# Reading a nanobody interface with a DUF2007 protein

The starting design is a nanobody set against a DUF2007 domain-containing protein from a candidate division KSB1 bacterium.

Target: MRQKQVVVGKFDNAFEAEIAKGHLAAAGIDASILKDDGGGMFPSLQQTAGVQLVVAETQEKEARAILQEKSILT

Starting nanobody: QVQLVESGGGVVQAGGSLRLSCAASGSSFRILLWAWYRQAPGNVRRLVAAISAGDGRTNYEDSVRGRFTISRDNAENTVSLQMNSLKPEDTAIYYCNVNYYDPDTHYYGTSWGQGTQVTVSS

Predicted complex (target, then binder):
């Protein structure tokens, strides 16, 4: 069964999100990036540009702890 | 699920160049963001470069800026990393990574390549 995804971070750009993803990957947590740049292939997005980092719901607590330890969350 | 196949690694002398390539295949995916990561012995995997599939905007780690160029080909579902002026500290396993959207399941996924070794000798 596919687990629900939860947002664990929001970033101003894709590079900062990828850095955070790299920290999670080092701890064995797979994170995925949602990117809305207004010019992509995803119609109906009306929010200004932002980059979100998501993990499986079951890994939310550990992911948030790692990102806080690394002082990545604002 | 997206599968990634990397190529282009090898051994090169300092000052040399290599071009890495990575191709994505699978069903039901739209690529959002490509990245190259690298992992030196005894270290954690770290981001090197990223490129947006949509608008082509790029970002680089400071230590490679001006030497490495990331590029993508949306028609072929590939990403490349041109590495020039290579230094011994660039020695690492290089991993291709993709962030994608699965329109059939509305799921945001990621996939990693198995890695390709780059060794820069002095």
């Amino acid at each position: 069964m596919r687990q629900k995804q939860v947002v664990v971070g929001k970033f101003d750009n894709a590079f900062e999100a990828e850095i955070a993803k790299g920290h999670l990957a080092a701890a064995g947590i797979d994170a995925s990036i949602l990117k809305d740049d207004g010019g992509g292939m995803f119609p109906s997005l009306q929010q200004t540009a932002g980059v979100q980092l998501v993990v499986a719901e079951t890994q939310e607590k550990e992911a948030r702890a790692i990102l806080q330890e690394k002082s990545i969350l604002t | 699920q997206v599968q990634l196949v990397e190529s282009g690694g090898g051994v090169v002398q300092a000052g040399g160049s290599l071009r890495l390539s990575c191709a994505a295949s699978g069903s039901s995916f739209r690529i959002l963001l490509w990245a190259w990561y690298r992992q030196a012995p005894g270290n954690v995997r770290r981001l090197v470069a990223a490129i947006s599939a949509g608008d082509g905007r790029t970002n680089y780690e400071d230590s490679v800026r001006g030497r490495f160029t990331i590029s993508r080909d949306n028609a072929e579902n590939t990403v490349s990393l041109q590495m020039n002026s290579l230094k011994p500290e660039d020695t690492a396993i290089y991993y291709c990574n993709v962030n994608y959207y699965d329109p059939d399941t509305h799921y945001y996924g990621t996939s990693w390549g198995q890695g390709t070794q780059v060794t820069v000798s002095s």

Numbering is sequential along each chain. The nanobody's framework rests on the target helix bearing Phe15, Glu18 and Lys21. CDR1 reaches the target's Phe42 loop, CDR2 lies beside its Lys35, and CDR3 runs past its Ser32–Leu34 strand toward Arg2. All structures and binding effects here are computed, not measured. Each design mutates the incumbent, the best design so far.

## CDR contacts along the helix and strands

Binder Asn99 hydrogen-bonds to target Glu18, Lys21 and the Ile33 backbone. What does N99K do?

Prediction: The design ranks worse, and no reliable pose emerges. Lysine probably fits this polar site poorly, bringing extra length and a like charge near target Lys21.

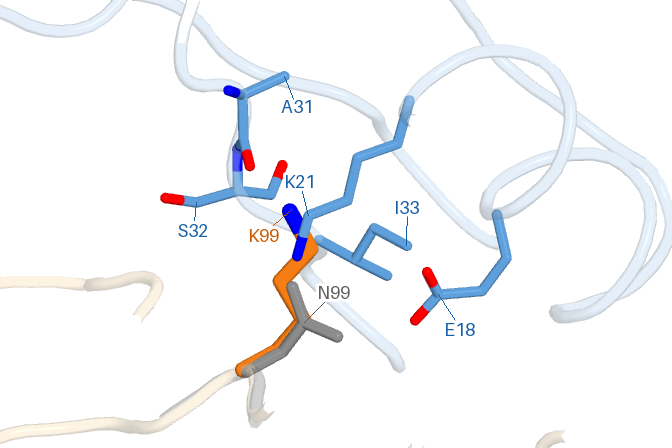
N99K overlaid on the incumbent's pose near target Glu18, Lys21 and Ile33, with the old side chain gray, the new orange and the target blue. Here and below, any dashes link polar atoms that lie close in one sampled model; the description keeps to bonds found in a majority of the models.

Binder Ser52 rests against target Lys35, and binder Tyr107 against target Arg2 and Gln5. How does S52R+Y107Q fare?

Prediction: Computed binding goes down, and the placement is uncertain. Repulsion from target Lys35 or lost aromatic packing could be responsible.

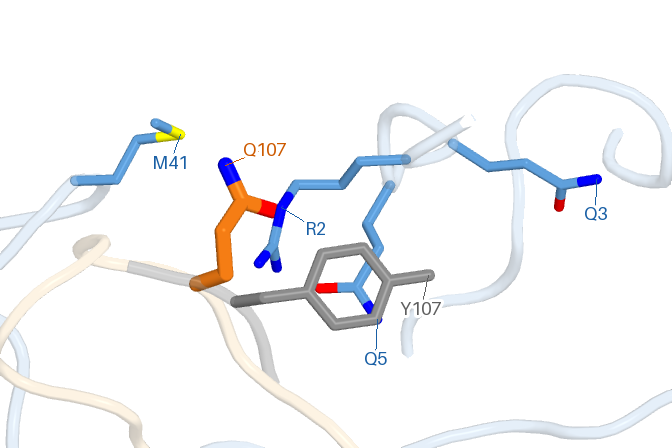
Y107Q beside target Arg2, Gln3 and Gln5.

In CDR1, Leu32 leans on target Phe42. What follows from L32N?

Prediction: The design ranks better and becomes the incumbent. Asn32 keeps that contact and hydrogen-bonds to the target's Ile33 backbone, suggesting that an amide suits this strand edge.

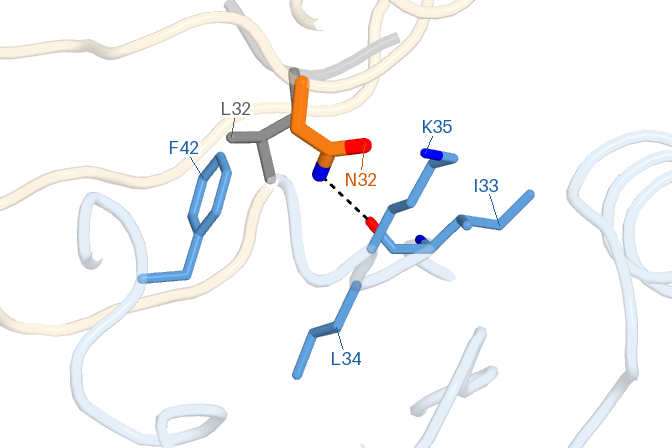
L32N among target Ile33, Lys35 and Phe42.

Binder Asp55 forms a salt bridge with target Lys35, while binder His106 grazes target Arg2. What about D55T+H106L?

Prediction: It is less likely to bind, by the model, and has no dependable pose. Losing the salt bridge is a plausible cause, though H106L may contribute.

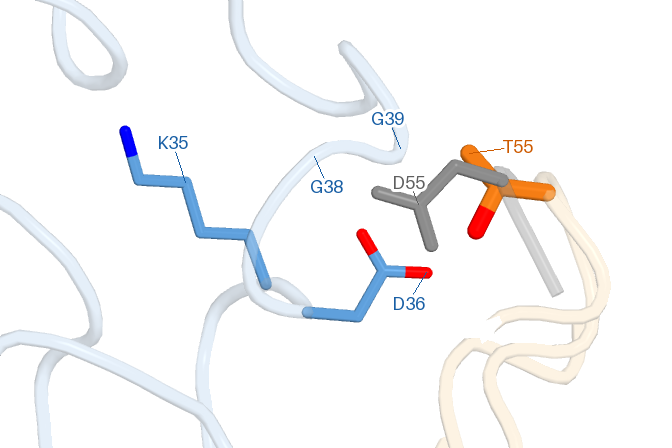
D55T near target Lys35 and Asp36.

Binder Asn99 links target Glu18, Lys21 and Ile33. How does N99R compare with the incumbent?

Prediction: It ranks far worse, with no trustworthy placement. Arginine, like lysine, seems too long and too positive for this junction of helix and strand.

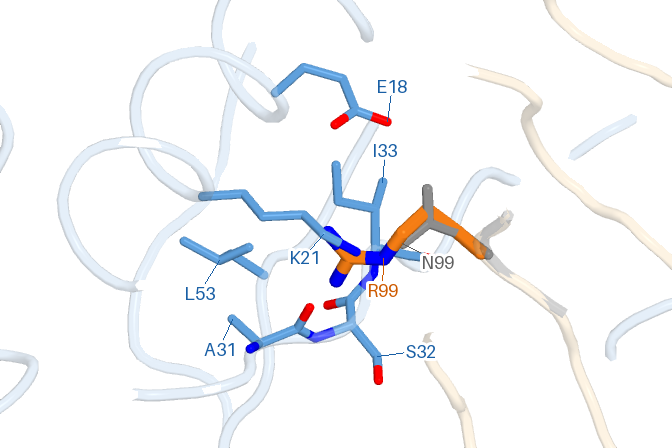
N99R overlaid on the incumbent's pose near target Glu18, Lys21 and Ile33.

## CDR3, from tip to base

The backbone of binder Thr105 hydrogen-bonds to target Arg2. What does T105D change?

Prediction: The ranking is about level, so the incumbent stays. Binder Asp105 and Asp102 both gain salt bridges to Arg2, but pairing with a probably exposed chain end may be worth little.

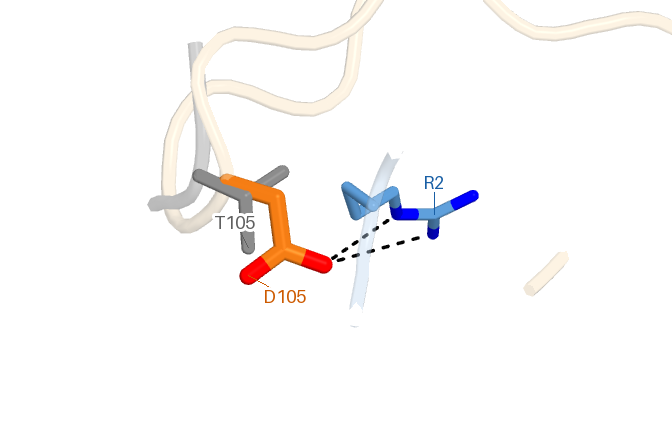
T105D beside target Arg2.

Binder Tyr108 touches target Leu34, Phe42 and Ser44, hydrogen-bonds to Ser44, and uses its backbone to bond with target Gln5 and Ser32. How does Y108M fare?

Prediction: Computed binding drops sharply, leaving the pose unresolved. Methionine is hydrophobic but lacks the ring and hydroxyl that this site appears to need.

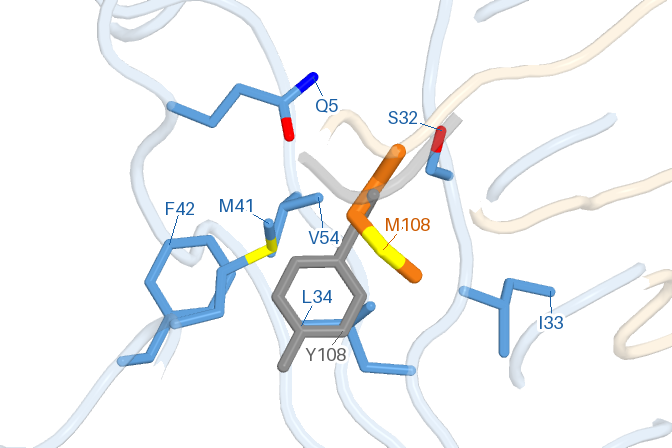
Y108M among target Gln5, Ser32, Leu34 and Phe42.

Binder Thr105 still meets target Arg2 through its backbone. What happens with T105R?

Prediction: The design ranks worse. The nanobody sits differently and Arg105 finds no lasting partner, perhaps because the two arginines repel.

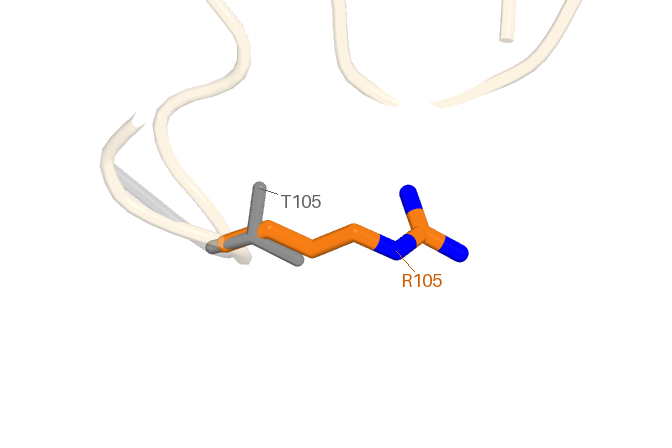
T105R with the incumbent overlaid on the new pose and no target residue near enough to draw.

At the base of CDR3, Asn97 hydrogen-bonds to target Lys21. What does N97R do?

Prediction: Binding is less likely, by the model, and no clear pose forms. A long, positive side chain is presumably a poor partner for lysine.

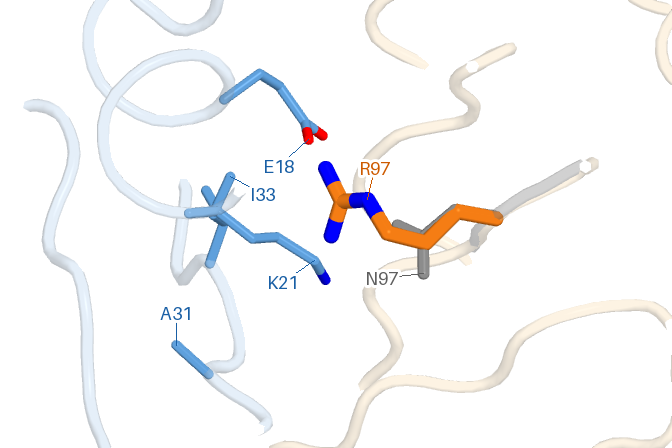
N97R overlaid on the incumbent's pose near target Glu18 and Lys21.

Binder Asn99 holds target Glu18, Lys21 and Ile33, while binder Tyr108 covers target Leu34 and Phe42. Where does N99W+Y108D rank?

Prediction: Far worse, and without a reliable pose. Crowding at position 99 and loss of the ring at 108 are both plausible causes.

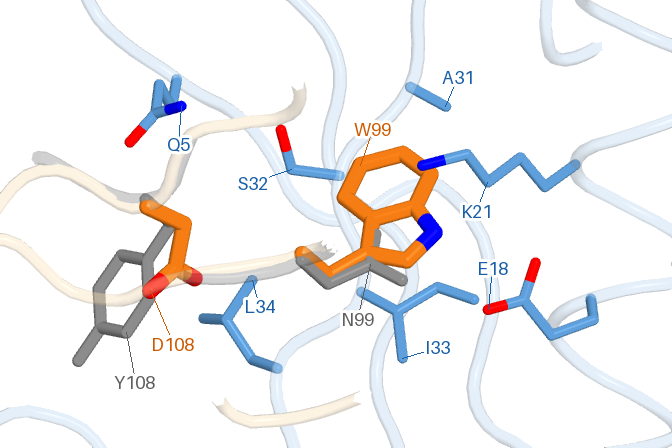
N99W+Y108D overlaid on the incumbent's pose near target Glu18, Lys21 and Leu34.

## The helix face and the Lys35 edge

Binder Leu33 nestles against target Ala14, Glu18 and Ile33, and binder Asn97 bonds to target Lys21. What follows from L33K+N97T?

Prediction: Computed binding falls steeply, and the placement is unclear. Lysine may bury a charge, while threonine may fall short of Lys21.

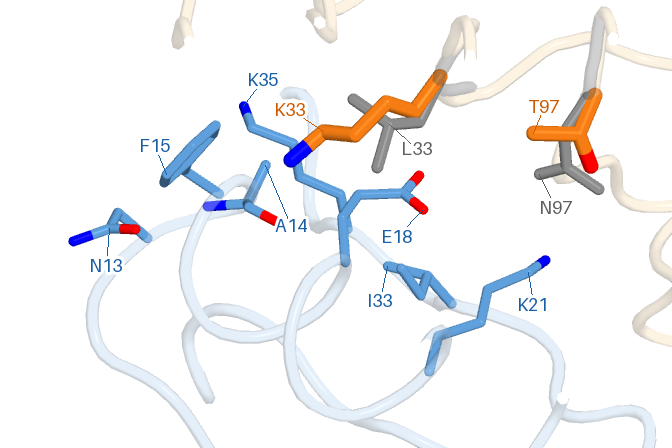
L33K+N97T overlaid on the incumbent's pose near target Ala14, Glu18 and Lys21.

In CDR2, Ala50 only brushes target Glu18. How does A50V fare?

Prediction: The design is more likely to bind, by the model, and becomes the incumbent. Val50 meets target Phe15 and Glu18, probably filling a gap against the helix. Binder Asn32 and Tyr108 gain hydrogen bonds to the target backbone at Lys35 and Pro43, respectively.

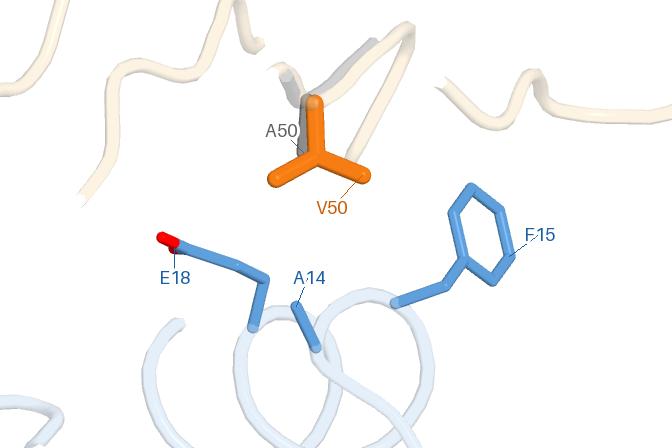
A50V facing target Ala14, Phe15 and Glu18.

Binder Leu33 now touches target Ala14 and Ile33, and binder Ser52 hydrogen-bonds to target Asp37. What about L33R+S52G?

Prediction: It ranks far worse and lacks a convincing pose. Arginine may disrupt a nonpolar patch, and glycine removes a bonding hydroxyl, but their effects cannot be separated.

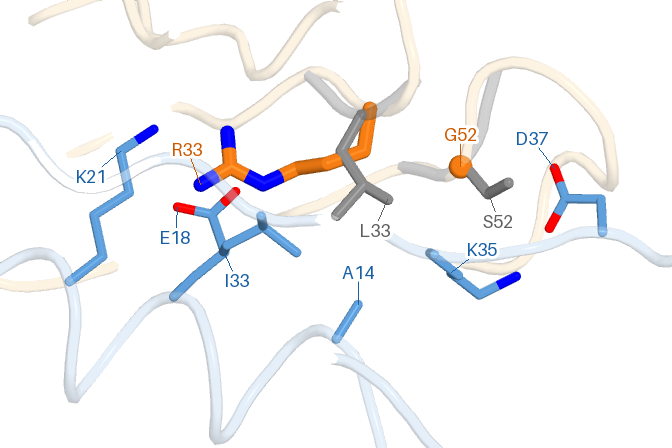
L33R+S52G overlaid on the incumbent's pose near target Ala14, Ile33 and Asp37.

Binder Asn32 bonds to the target's Lys35 backbone and touches its Lys35 and Phe42. What does N32G do?

Prediction: Computed binding is about unchanged, and the incumbent keeps Asn32. Gly32 scarcely reaches Phe42, and binder Thr110 leaves target Asp30. The contacts do not explain why these losses are tolerated.

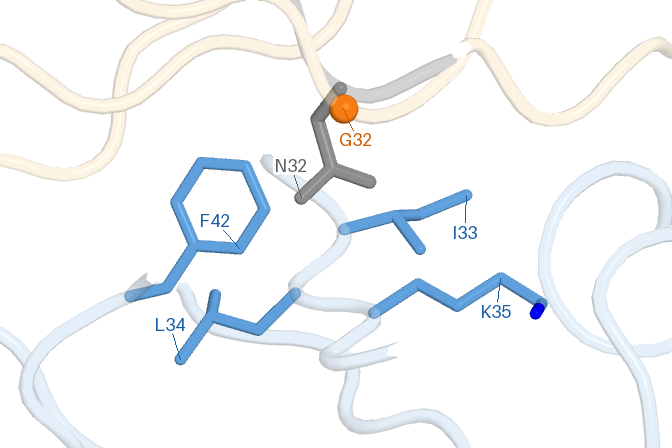
N32G near target Ile33, Lys35 and Phe42.

Binder Asn59 lies against target Phe15, while binder Tyr100 skims target Arg2. How does N59R+Y100H compare?

Prediction: It ranks worse. Arg59 touches target Asn13 as well as Phe15, but His100 has no stable contact. Binder Asn32 shifts its hydrogen bond from target Lys35 to Ile33 and loses its packing against Lys35 and Phe42, which may outweigh the gain.

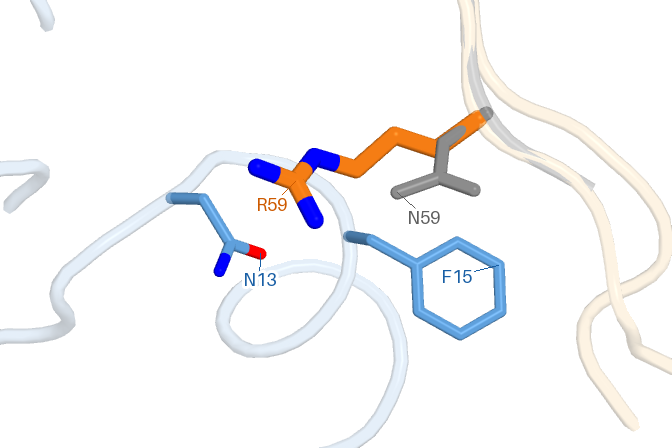
N59R beside target Asn13 and Phe15.

## The central strand and neighboring loops

Binder Leu33 contacts target Ala14 and Ile33, whereas Arg57 in CDR2 has no consistent target partner. What happens with L33I+R57A?

Prediction: Computed binding goes up, and both mutations join the incumbent. Binder Ile33 rests on target Ile33 and Lys35, Ala57 just reaches that lysine, and binder Thr110 gains target Ser32. Better shape matching, less positive charge near Lys35, or both could account for it.

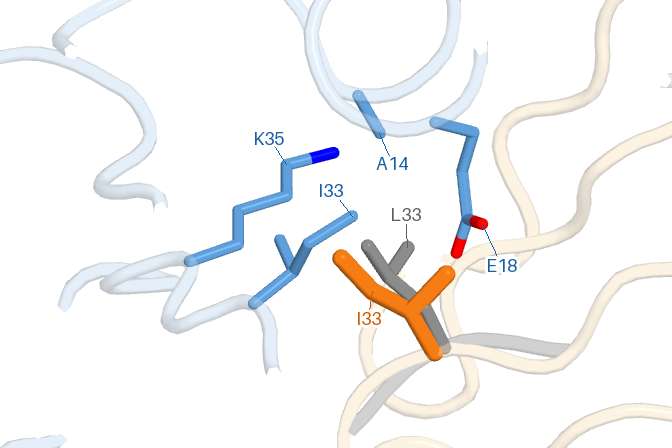
L33I among target Ala14, Glu18, Ile33 and Lys35.

Binder Asn99 bonds to target Glu18, Lys21 and Ile33, and binder Thr105 now only grazes target Arg2. Where does N99S+T105D rank?

Prediction: Better, making it the incumbent. Ser99 gives up the Glu18 bond, keeps the others and touches target Ser32, while Asp105 forms a salt bridge with Arg2. The backbone bond to Ser32 passes from binder Tyr108 to Gly109. A smaller residue may let CDR3 settle against the strand, but although T105D alone is neutral in an earlier incumbent, neither mutation is isolated here.

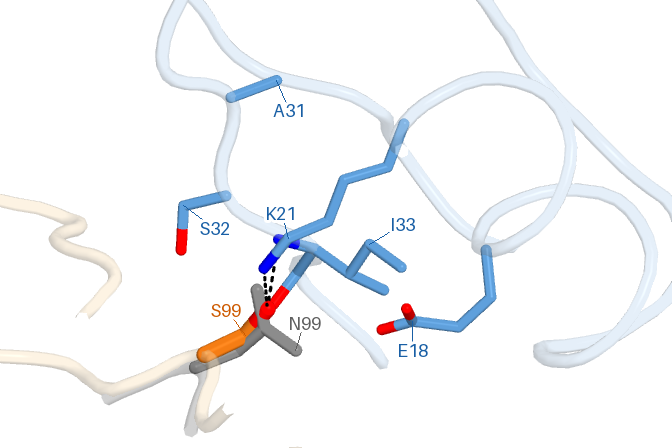
N99S among target Glu18, Lys21, Ser32 and Ile33.

Binder Asn97 bonds to target Lys21, and binder Tyr107 lies on target Arg2 and Gln5. What does N97D+Y107H change?

Prediction: The ranking hardly moves, and the incumbent stays. Asp97 forms a salt bridge with Lys21 but sits near the target's negative Glu18, while His107 keeps only Gln5. Gains and costs may cancel.

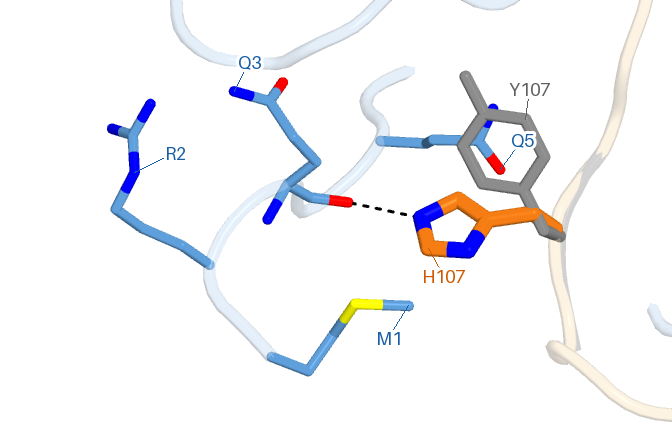
Y107H near target Arg2, Gln3 and Gln5.

Binder Asn32 still engages target Lys35 and Phe42. How does N32G fare in this incumbent?

Prediction: Computed binding goes down. Gly32 loses Lys35 and only brushes Phe42, binder Arg30 leaves target Met41 and Phe42, and binder Asp55 approaches the like-charged target Asp37. Since the same mutation is neutral earlier, its cost probably depends on how neighboring residues respond.

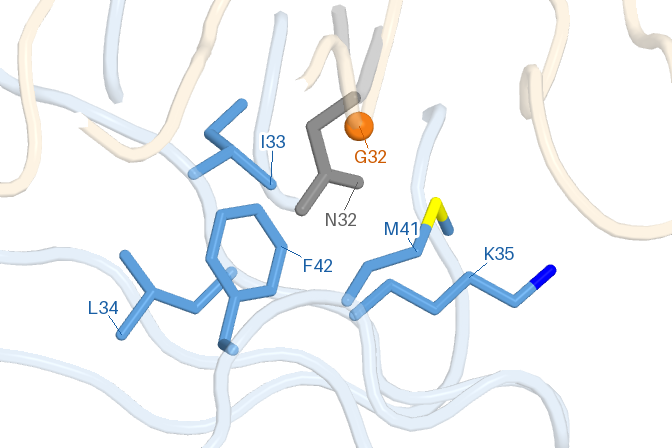
N32G near target Lys35, Met41 and Phe42.

## The whole interface

The best design carries L32N+L33I+A50V+R57A+N99S+T105D. It ranks far better than the start, and its interface is predicted with confidence.

Final nanobody: QVQLVESGGGVVQAGGSLRLSCAASGSSFRINIWAWYRQAPGNVRRLVAVISAGDGATNYEDSVRGRFTISRDNAENTVSLQMNSLKPEDTAIYYCNVSYYDPDDHYYGTSWGQGTQVTVSS

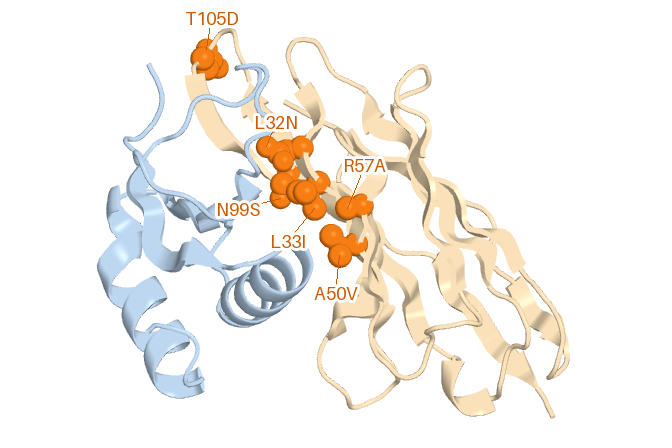
The final complex, with the target pale blue, the binder pale orange and side chains that differ from the start as orange spheres.

Along the target helix, the predictions favor modest hydrophobic bulk at binder position 50, where valine joins framework Leu47 against target Phe15 and Glu18. Facing target Lys21, they favor short polar side chains, as in binder Asn97 and Ser99.

Along the strand and Phe42 loop, they favor a binder with tyrosine at 108, an aliphatic residue at 33, and asparagine at 32 to bond with the target backbone. Binder Asp55 complements target Lys35, and binder Asp102 and Asp105 complement target Arg2, although an added salt bridge need not raise computed binding.

The predictions argue against long, positive side chains at binder positions 97, 99 and 105, and against giving up the Tyr108 ring. Positive charge at 33 or 52 and tryptophan at 99 also look unfavorable, though that evidence comes only from paired mutations.